Substitutions in a minibinder against a Phyllobacteriaceae urease operon accessory protein

Target, urease operon accessory protein: MARKTLYIVGNGPVGRDMSAEIDAADFVVRFNEPKASIGMSGVKTDILFLCNAGKPMQRRLESPDFLASAIVRNAGQVILAYHPIIIDRYFPKPNFLSRLKGRREDWTFATIMALGGIGKASIVFPASFYMDGCRELGLPEDKMASVYPSTGYFGIFYALRHFSAAEWAISLCGFSWEGWKRHAWADERKWVEDRVRQGLLTMIE

Starting binder, 80 residues: MITVSLEIAVSDEEKLKAILDAVEVLVKEADSLTKEELVEKAKEEFKKIGIDVKVKAEDSNGFVYLVISAPEFYITITNS

Structure prediction before any mutation:
Amino acid sequence: MARKTLYIVGNGPVGRDMSAEIDAADFVVRFNEPKASIGMSGVKTDILFLCNAGKPMQRRLESPDFLASAIVRNAGQVILAYHPIIIDRYFPKPNFLSRLKGRREDWTFATIMALGGIGKASIVFPASFYMDGCRELGLPEDKMASVYPSTGYFGIFYALRHFSAAEWAISLCGFSWEGWKRHAWADERKWVEDRVRQGLLTMIE
Amino acid sequence: MITVSLEIAVSDEEKLKAILDAVEVLVKEADSLTKEELVEKAKEEFKKIGIDVKVKAEDSNGFVYLVISAPEFYITITNS
Repeated sequence: MARKTLYIVGNGPVGRDMSAEIDAADFVVRFNEPKASIGMSGVKTDILFLCNAGKPMQRRLESPDFLASAIVRNAGQVILAYHPIIIDRYFPKPNFLSRLKGRREDWTFATIMALGGIGKASIVFPASFYMDGCRELGLPEDKMASVYPSTGYFGIFYALRHFSAAEWAISLCGFSWEGWKRHAWADERKWVEDRVRQGLLTMIE
Repeated sequence: MITVSLEIAVSDEEKLKAILDAVEVLVKEADSLTKEELVEKAKEEFKKIGIDVKVKAEDSNGFVYLVISAPEFYITITNS
């Protein structure tokens, strides 16, 4: 019996126009604000994971283009990946002067209100999801205030826990393992490559 | 229309039921309480079951958003 298809679409470039293939999948997971894959990876979005913290999320909330985007409009379920207690305990804090300019570390409530205003419900995962994901990656707690697994990693971690390999063929595309220097890119890449070798994931170049 | 969004991570079925019962009380009272009263009511209901929570509420364009959080959950109740 043929397995159902699940695509996890990162924000990095894809090597060809995959729009028809991805939009025909049974389930599609995306992250934040696609940039390099726009126009080449389709618009179907069953889950959109958002990093509900820091300056990038503040910028998205201040821009009408984000909430009006095809990715957000097509999102079936929005997941805010980081519980506020995790953000408070581990994420970088703006200094006093940045706070006077309106910078904040936690944008969870504002994001819920903005999405609710366009008819999109959102779910915030418990703190244990983040802690479990860090443990799975081998990141010890004493490093969690300086190294932050990417939202992409957490989306893949979620997918492996909720979509059995017996029923689902899970494909990844648009992952470059580059970006913010505080992400655990090398460990994330190794963790994913191990799952590819185990037959749990397929990486599409 | 009242919408409840939640993900709850507890290992105890009795604790899960207590949390859901507390949410039900808040849903039943959502239309009859002010934003400030809902915040206080939410704190009271969760204190009865031994859970310290942070509570936020906001009115926006006829929508009332009530958020109740602890490490085990982040519950959003929206009355639209």

All structures and binding effects described here are computational predictions, not experimental observations.

(1) The substitution p.Tyr65Ser is made in the starting binder, the initial parent. Tyr65, in strand 3, rests against target Phe109, Met113 and Gly116. The variant is predicted to perform far worse than the parent and is discarded. No reliable binding mode emerges, probably because serine is too short to cover the nonpolar helix face that the aromatic ring spans.

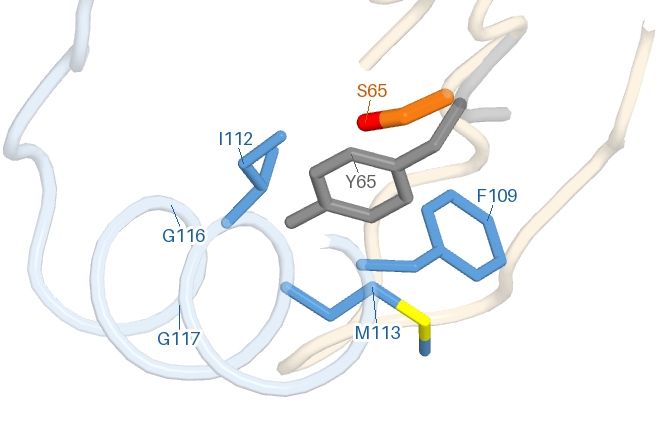
Close-up of p.Tyr65Ser overlaid on the parent's pose, with the old side chain gray, the new one orange and target Phe109, Ile112, Met113, Gly116 and Gly117 blue. Each close-up shows one of several predicted models, with close polar atoms joined by dashes; some don't hold up in repeat predictions, and the text doesn't count them.

(2) This variant combines p.Ser5Gly and p.Ala70Leu. Ser5, in strand 1, grazes target Ala121 and Ser122, while the backbone of Ala70, in strand 3, hydrogen-bonds to target His83. The pair is predicted to hinder binding severely and is dropped. The binder's placement becomes uncertain. Glycine may loosen the strand, or leucine may crowd the hydrogen bond, but the two effects cannot be separated.

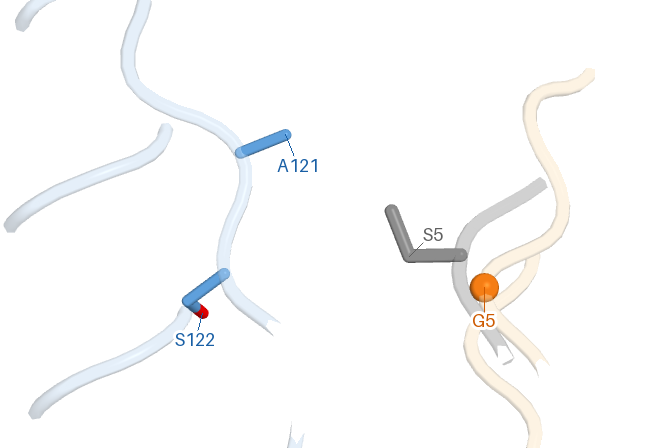
p.Ser5Gly overlaid on the parent's pose, with target Ala121 and Ser122.

(3) The substitution p.Glu58Tyr changes a strand 2 residue that lies against target Phe109 and Met113. With it, the binder is expected to grip the target less well, so the parent stays. No dependable pose is found. Although an aromatic ring might seem suited to these neighbors, it may fit less readily than the flexible, charge-tipped glutamate.

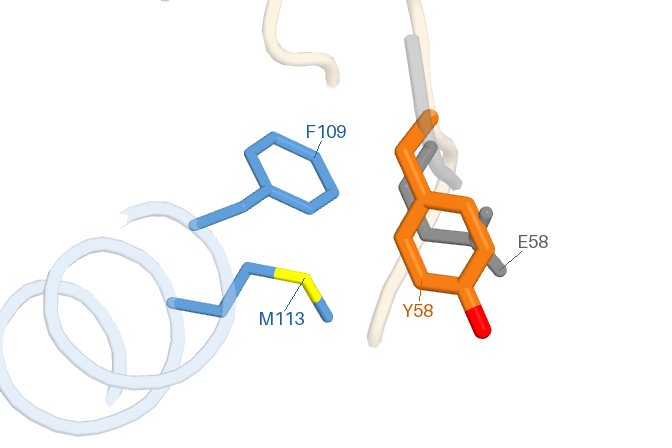
p.Glu58Tyr, with target Phe109 and Met113.

(4) In p.Glu7Ile, the residue replaced sits in strand 1 and contacts target Phe125 and Pro126. If this substitution were made, binding would probably be badly compromised, and it is not kept. The model settles on no clear arrangement. Glutamate can lay its methylene groups on a nonpolar loop while leaving its charge in water, which the shorter, branched isoleucine presumably cannot imitate.

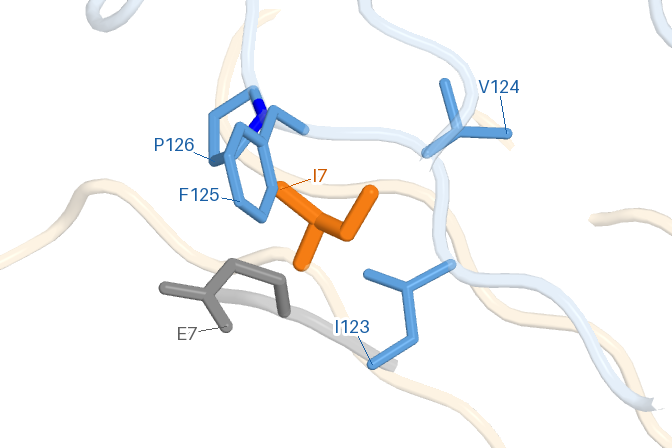
p.Glu7Ile overlaid on the parent's pose, with target Ile123, Val124, Phe125 and Pro126.

(5) The substitutions p.Lys56Arg and p.Asn61Gln are made together. Lys56, in strand 2, leans on target Phe109, and the loop residue Asn61 has no persistent target contact. The variant is predicted to perform better than the parent and replaces it. Arg56 still meets Phe109, Gln61 brushes target Met113 and Gly117, and binder Tyr65 gains a hydrogen bond to the Met113 backbone. Arginine's flat guanidinium group may suit the aromatic ring, and glutamine reaches farther than asparagine, but neither can be credited alone.

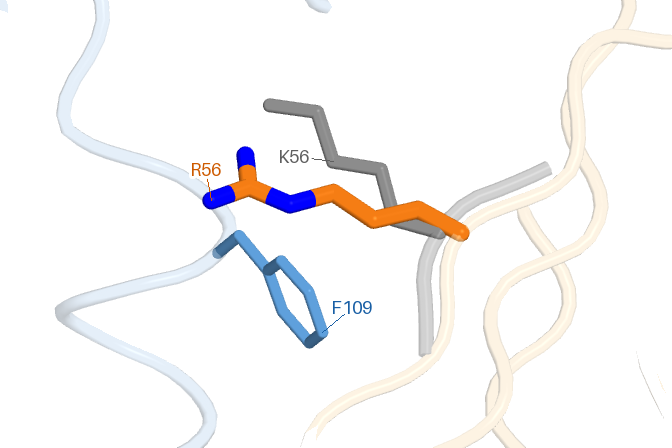
p.Lys56Arg, with target Phe109.

(6) The substitution p.Tyr74Phe removes the hydroxyl from a strand 4 residue nestled among target Pro84, Thr108, Ile112 and Val124. For this binder, it is predicted to hinder binding greatly and is rejected. Phe74 touches the same residues, so the contacts do not explain the loss.

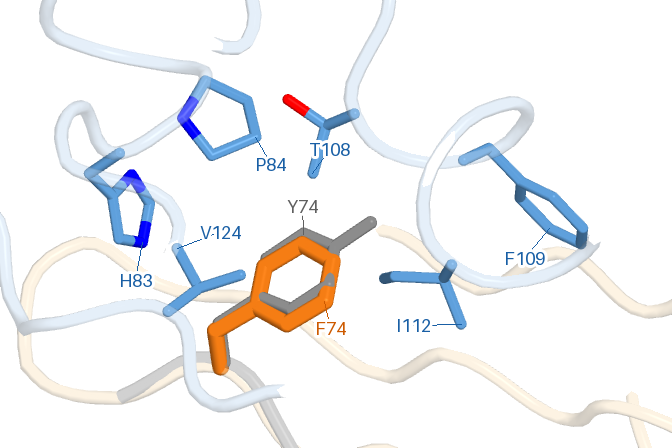
p.Tyr74Phe, with target His83, Pro84, Thr108, Phe109, Ile112 and Val124.

(7) In p.Ser69Trp, the original strand 3 serine only skims target His83. With tryptophan, the binder is expected to grip the target better, and the variant becomes the parent. Trp69 lies against both His83 and target Pro84. Its broad indole probably covers histidine and proline rings that serine leaves largely exposed.

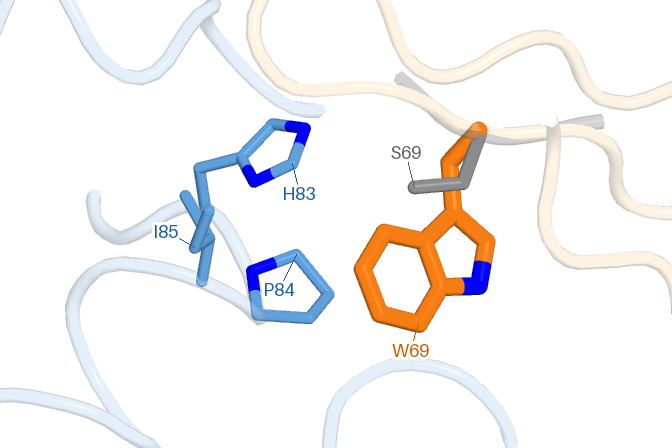
p.Ser69Trp, with target His83, Pro84 and Ile85.

(8) The substitution p.Val67Phe enlarges a strand 3 residue in contact with target Phe109. If it were made, binding would probably be little changed, and the parent is retained. Phe67 additionally reaches target Ile112 and Met113, and binder Trp69 and Tyr74 now meet Phe109. However, binder Glu58 and Tyr65 lose Phe109, and Tyr65 also loses target Gly116. The ring seems to redistribute packing without a net benefit.

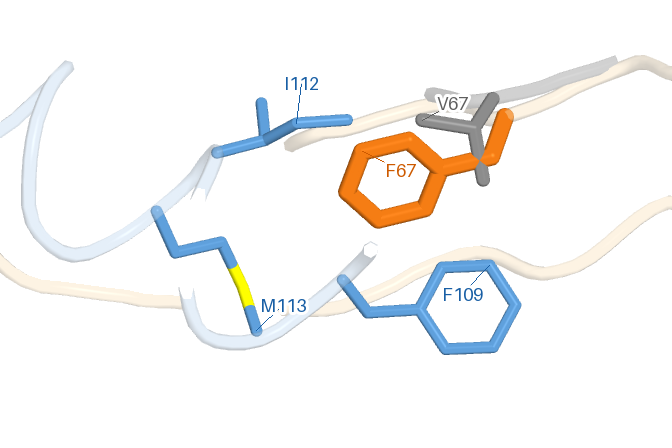
p.Val67Phe, with target Phe109, Ile112 and Met113.

(9) The substitution p.Ser5Asp places a negative charge where serine lightly touches target Ala121, Ser122 and Ile123. The variant is predicted to outperform the parent and is carried forward. Asp5 makes the same glancing contacts, which leaves the gain unexplained. A small charged group may simply suit this rim of the interface.

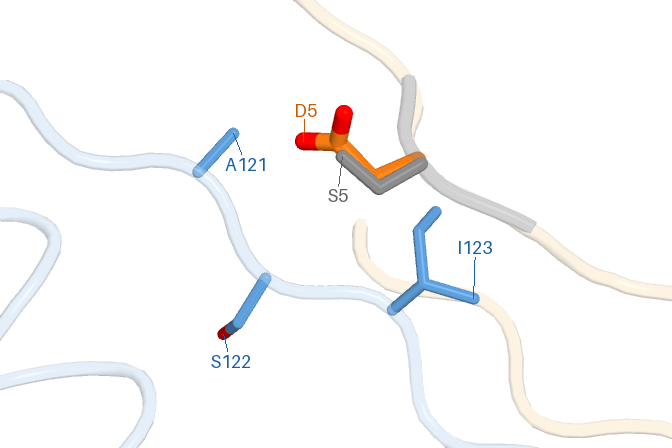
p.Ser5Asp, with target Ala121, Ser122 and Ile123.

(10) This variant pairs p.Asp5Tyr with p.Phe63Tyr. Asp5 borders target Ala121, Ser122 and Ile123, and Phe63, in strand 3, just reaches target Gly116. Together they are predicted to hinder binding markedly, and neither is kept. Tyr5 presses on Ala121 alone, while Tyr63 makes no lasting target contact. Removing the favorable aspartate plausibly contributes, although either substitution could be responsible.

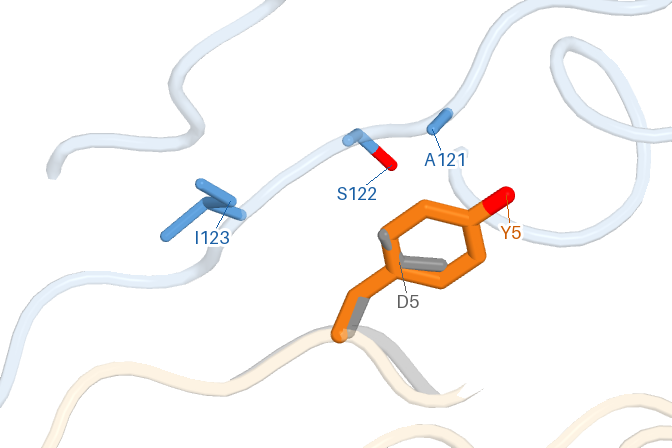
p.Asp5Tyr, with target Ala121, Ser122 and Ile123.

(11) The substitution p.Tyr74Phe recurs, now in a parent carrying Trp69 and Asp5, where Tyr74 still contacts target Pro84, Thr108, Ile112 and Val124. With it, the binder is expected to grip the target about as well, and tyrosine stays. Phe74 again preserves these contacts. The contrast with variant 6 suggests that the hydroxyl's value depends on the rest of the binder, perhaps because Trp69 also supports Pro84.

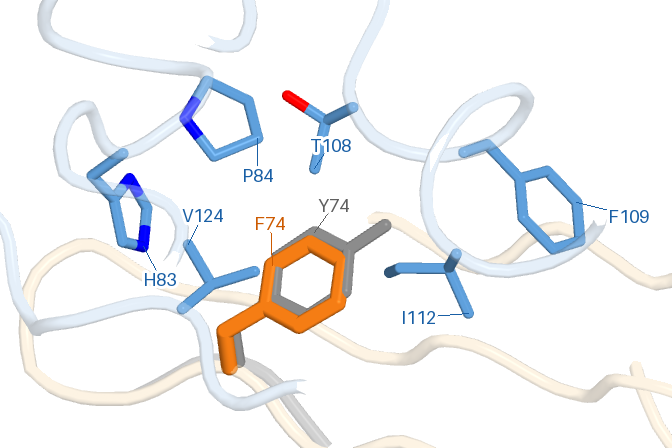
p.Tyr74Phe, with target His83, Pro84, Thr108, Phe109, Ile112 and Val124.

(12) In p.Lys54Asn, the strand 2 lysine being replaced has no regular contact with the target. Were this substitution made, binding would probably be essentially unaffected, and it is not adopted. Asn54 also stays clear of the target, although binder Trp69 picks up target Ile85. A polar exchange outside the interface apparently matters little.

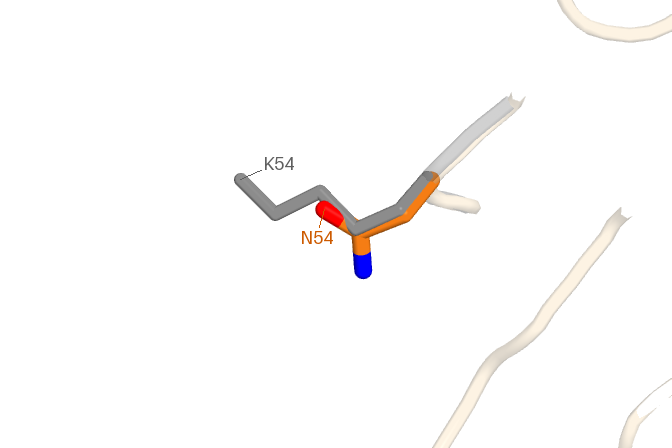
p.Lys54Asn, with no target residue close enough to be drawn.

(13) The substitutions p.Thr3Arg and p.Leu6Ala both fall in strand 1, where Thr3 has no stable target contact and Leu6 grazes target Ile123. The variant is predicted to perform on par with the parent, which remains in place. Arg3 reaches target Ala121 and Ala6 still brushes Ile123, but binder Glu7 loses its contact with Ile123. The substitutions may each be minor, or they may offset one another.

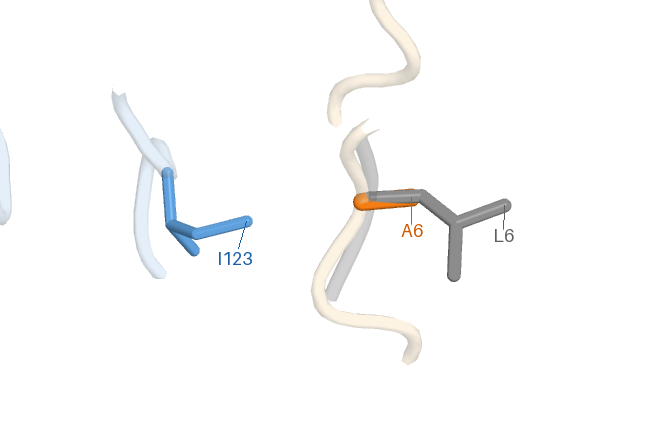
p.Leu6Ala, with target Ile123.

(14) The substitution p.Glu58Leu puts an aliphatic side chain in place of the glutamate adjoining target Phe109 and Met113. It is predicted to hinder binding and is set aside. Leu58 keeps both contacts, so lost packing is not an evident cause. Since tyrosine also fares worse here, the carboxylate may matter, perhaps by staying hydrated or by steadying nearby positive binder residues.

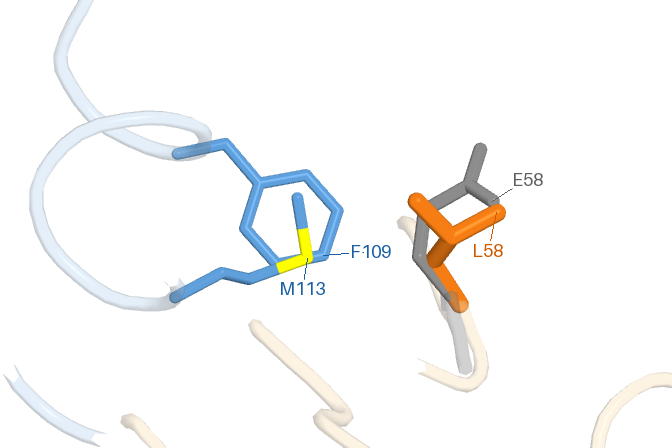
p.Glu58Leu, with target Phe109 and Met113.

(15) In p.Phe63Leu, the original ring makes only marginal contact with target Gly116. With leucine, the binder is expected to grip the target much as before, and the parent is unchanged. Leu63 is similarly peripheral. Binder Tyr65 loses its packing on Gly116 but shows a hydrogen bond to the target Met113 backbone, as in variant 5. Position 63 appears not to need an aromatic ring.

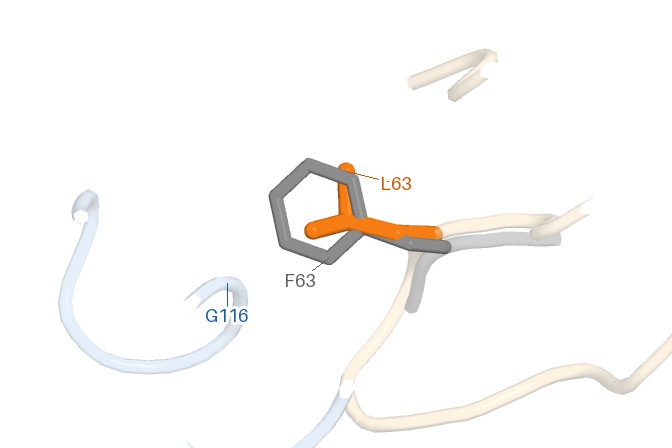
p.Phe63Leu, with target Gly116.

(16) The substitution p.Thr76Trp alters a strand 4 residue that lightly contacts target Ile112. If it were made, binding would probably be severely compromised, and it is discarded. No trustworthy pose results. Unlike at position 69, there may be too little room for an indole, which could push the binder's sheet away from the target.

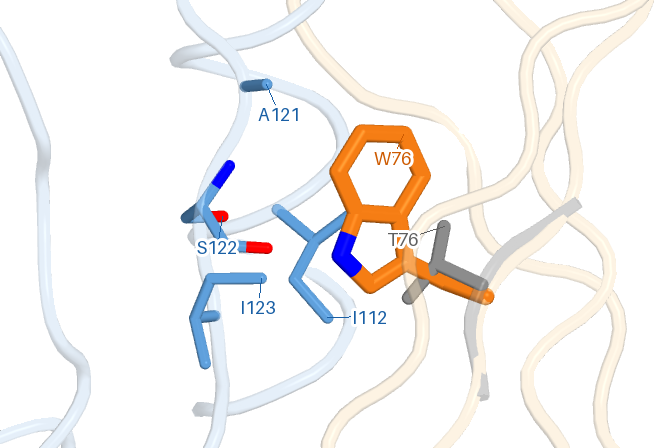
p.Thr76Trp overlaid on the parent's pose, with target Ile112, Ala121, Ser122 and Ile123.

The best design is variant 9, which carries p.Ser5Asp, p.Lys56Arg, p.Asn61Gln and p.Ser69Trp. It is predicted to bind far better than the starting binder, and its interface is modelled with confidence.

Final binder: MITVDLEIAVSDEEKLKAILDAVEVLVKEADSLTKEELVEKAKEEFKKIGIDVKVRAEDSQGFVYLVIWAPEFYITITNS

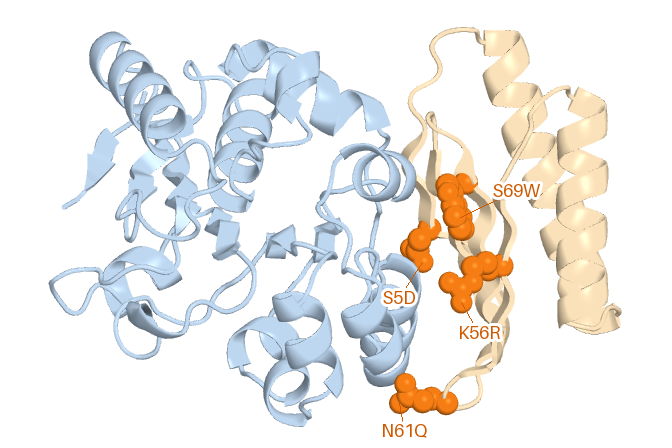
The whole final complex, with the target pale blue, the binder pale orange and the side chains that differ from the start as orange spheres.

The predictions favor a binder sheet that covers the target's nonpolar helix face at Phe109, Ile112, Met113 and Gly116, together with the neighboring His83 and Pro84. Aromatic side chains suit binder positions 65, 69 and 74: tyrosine across the helix, tryptophan on His83 and Pro84, and preferably tyrosine at 74, since phenylalanine is tolerated in only one of two backgrounds. Valine suffices at 67. Around this core, the models prefer polar residues, with Glu58 on target Phe109 and Met113, Glu7 along target Ile123, Phe125 and Pro126, and Asp5 at the rim. Arg56 and Gln61 are supported only as a pair. Binder Ala9 and Ser60 add packing on target Pro126 and Met113, respectively, while the backbones of binder Ala70 and Phe73 hydrogen-bond to target His83, and that of Pro71 to the target Ala127 backbone.

The predictions argue against shrinking binder position 65 to serine, replacing Glu7 or Glu58 with hydrophobic residues, and putting tryptophan at 76. Added bulk is favored at position 69, where it appears to cover open target surface, but extra contacts do not by themselves improve predicted binding.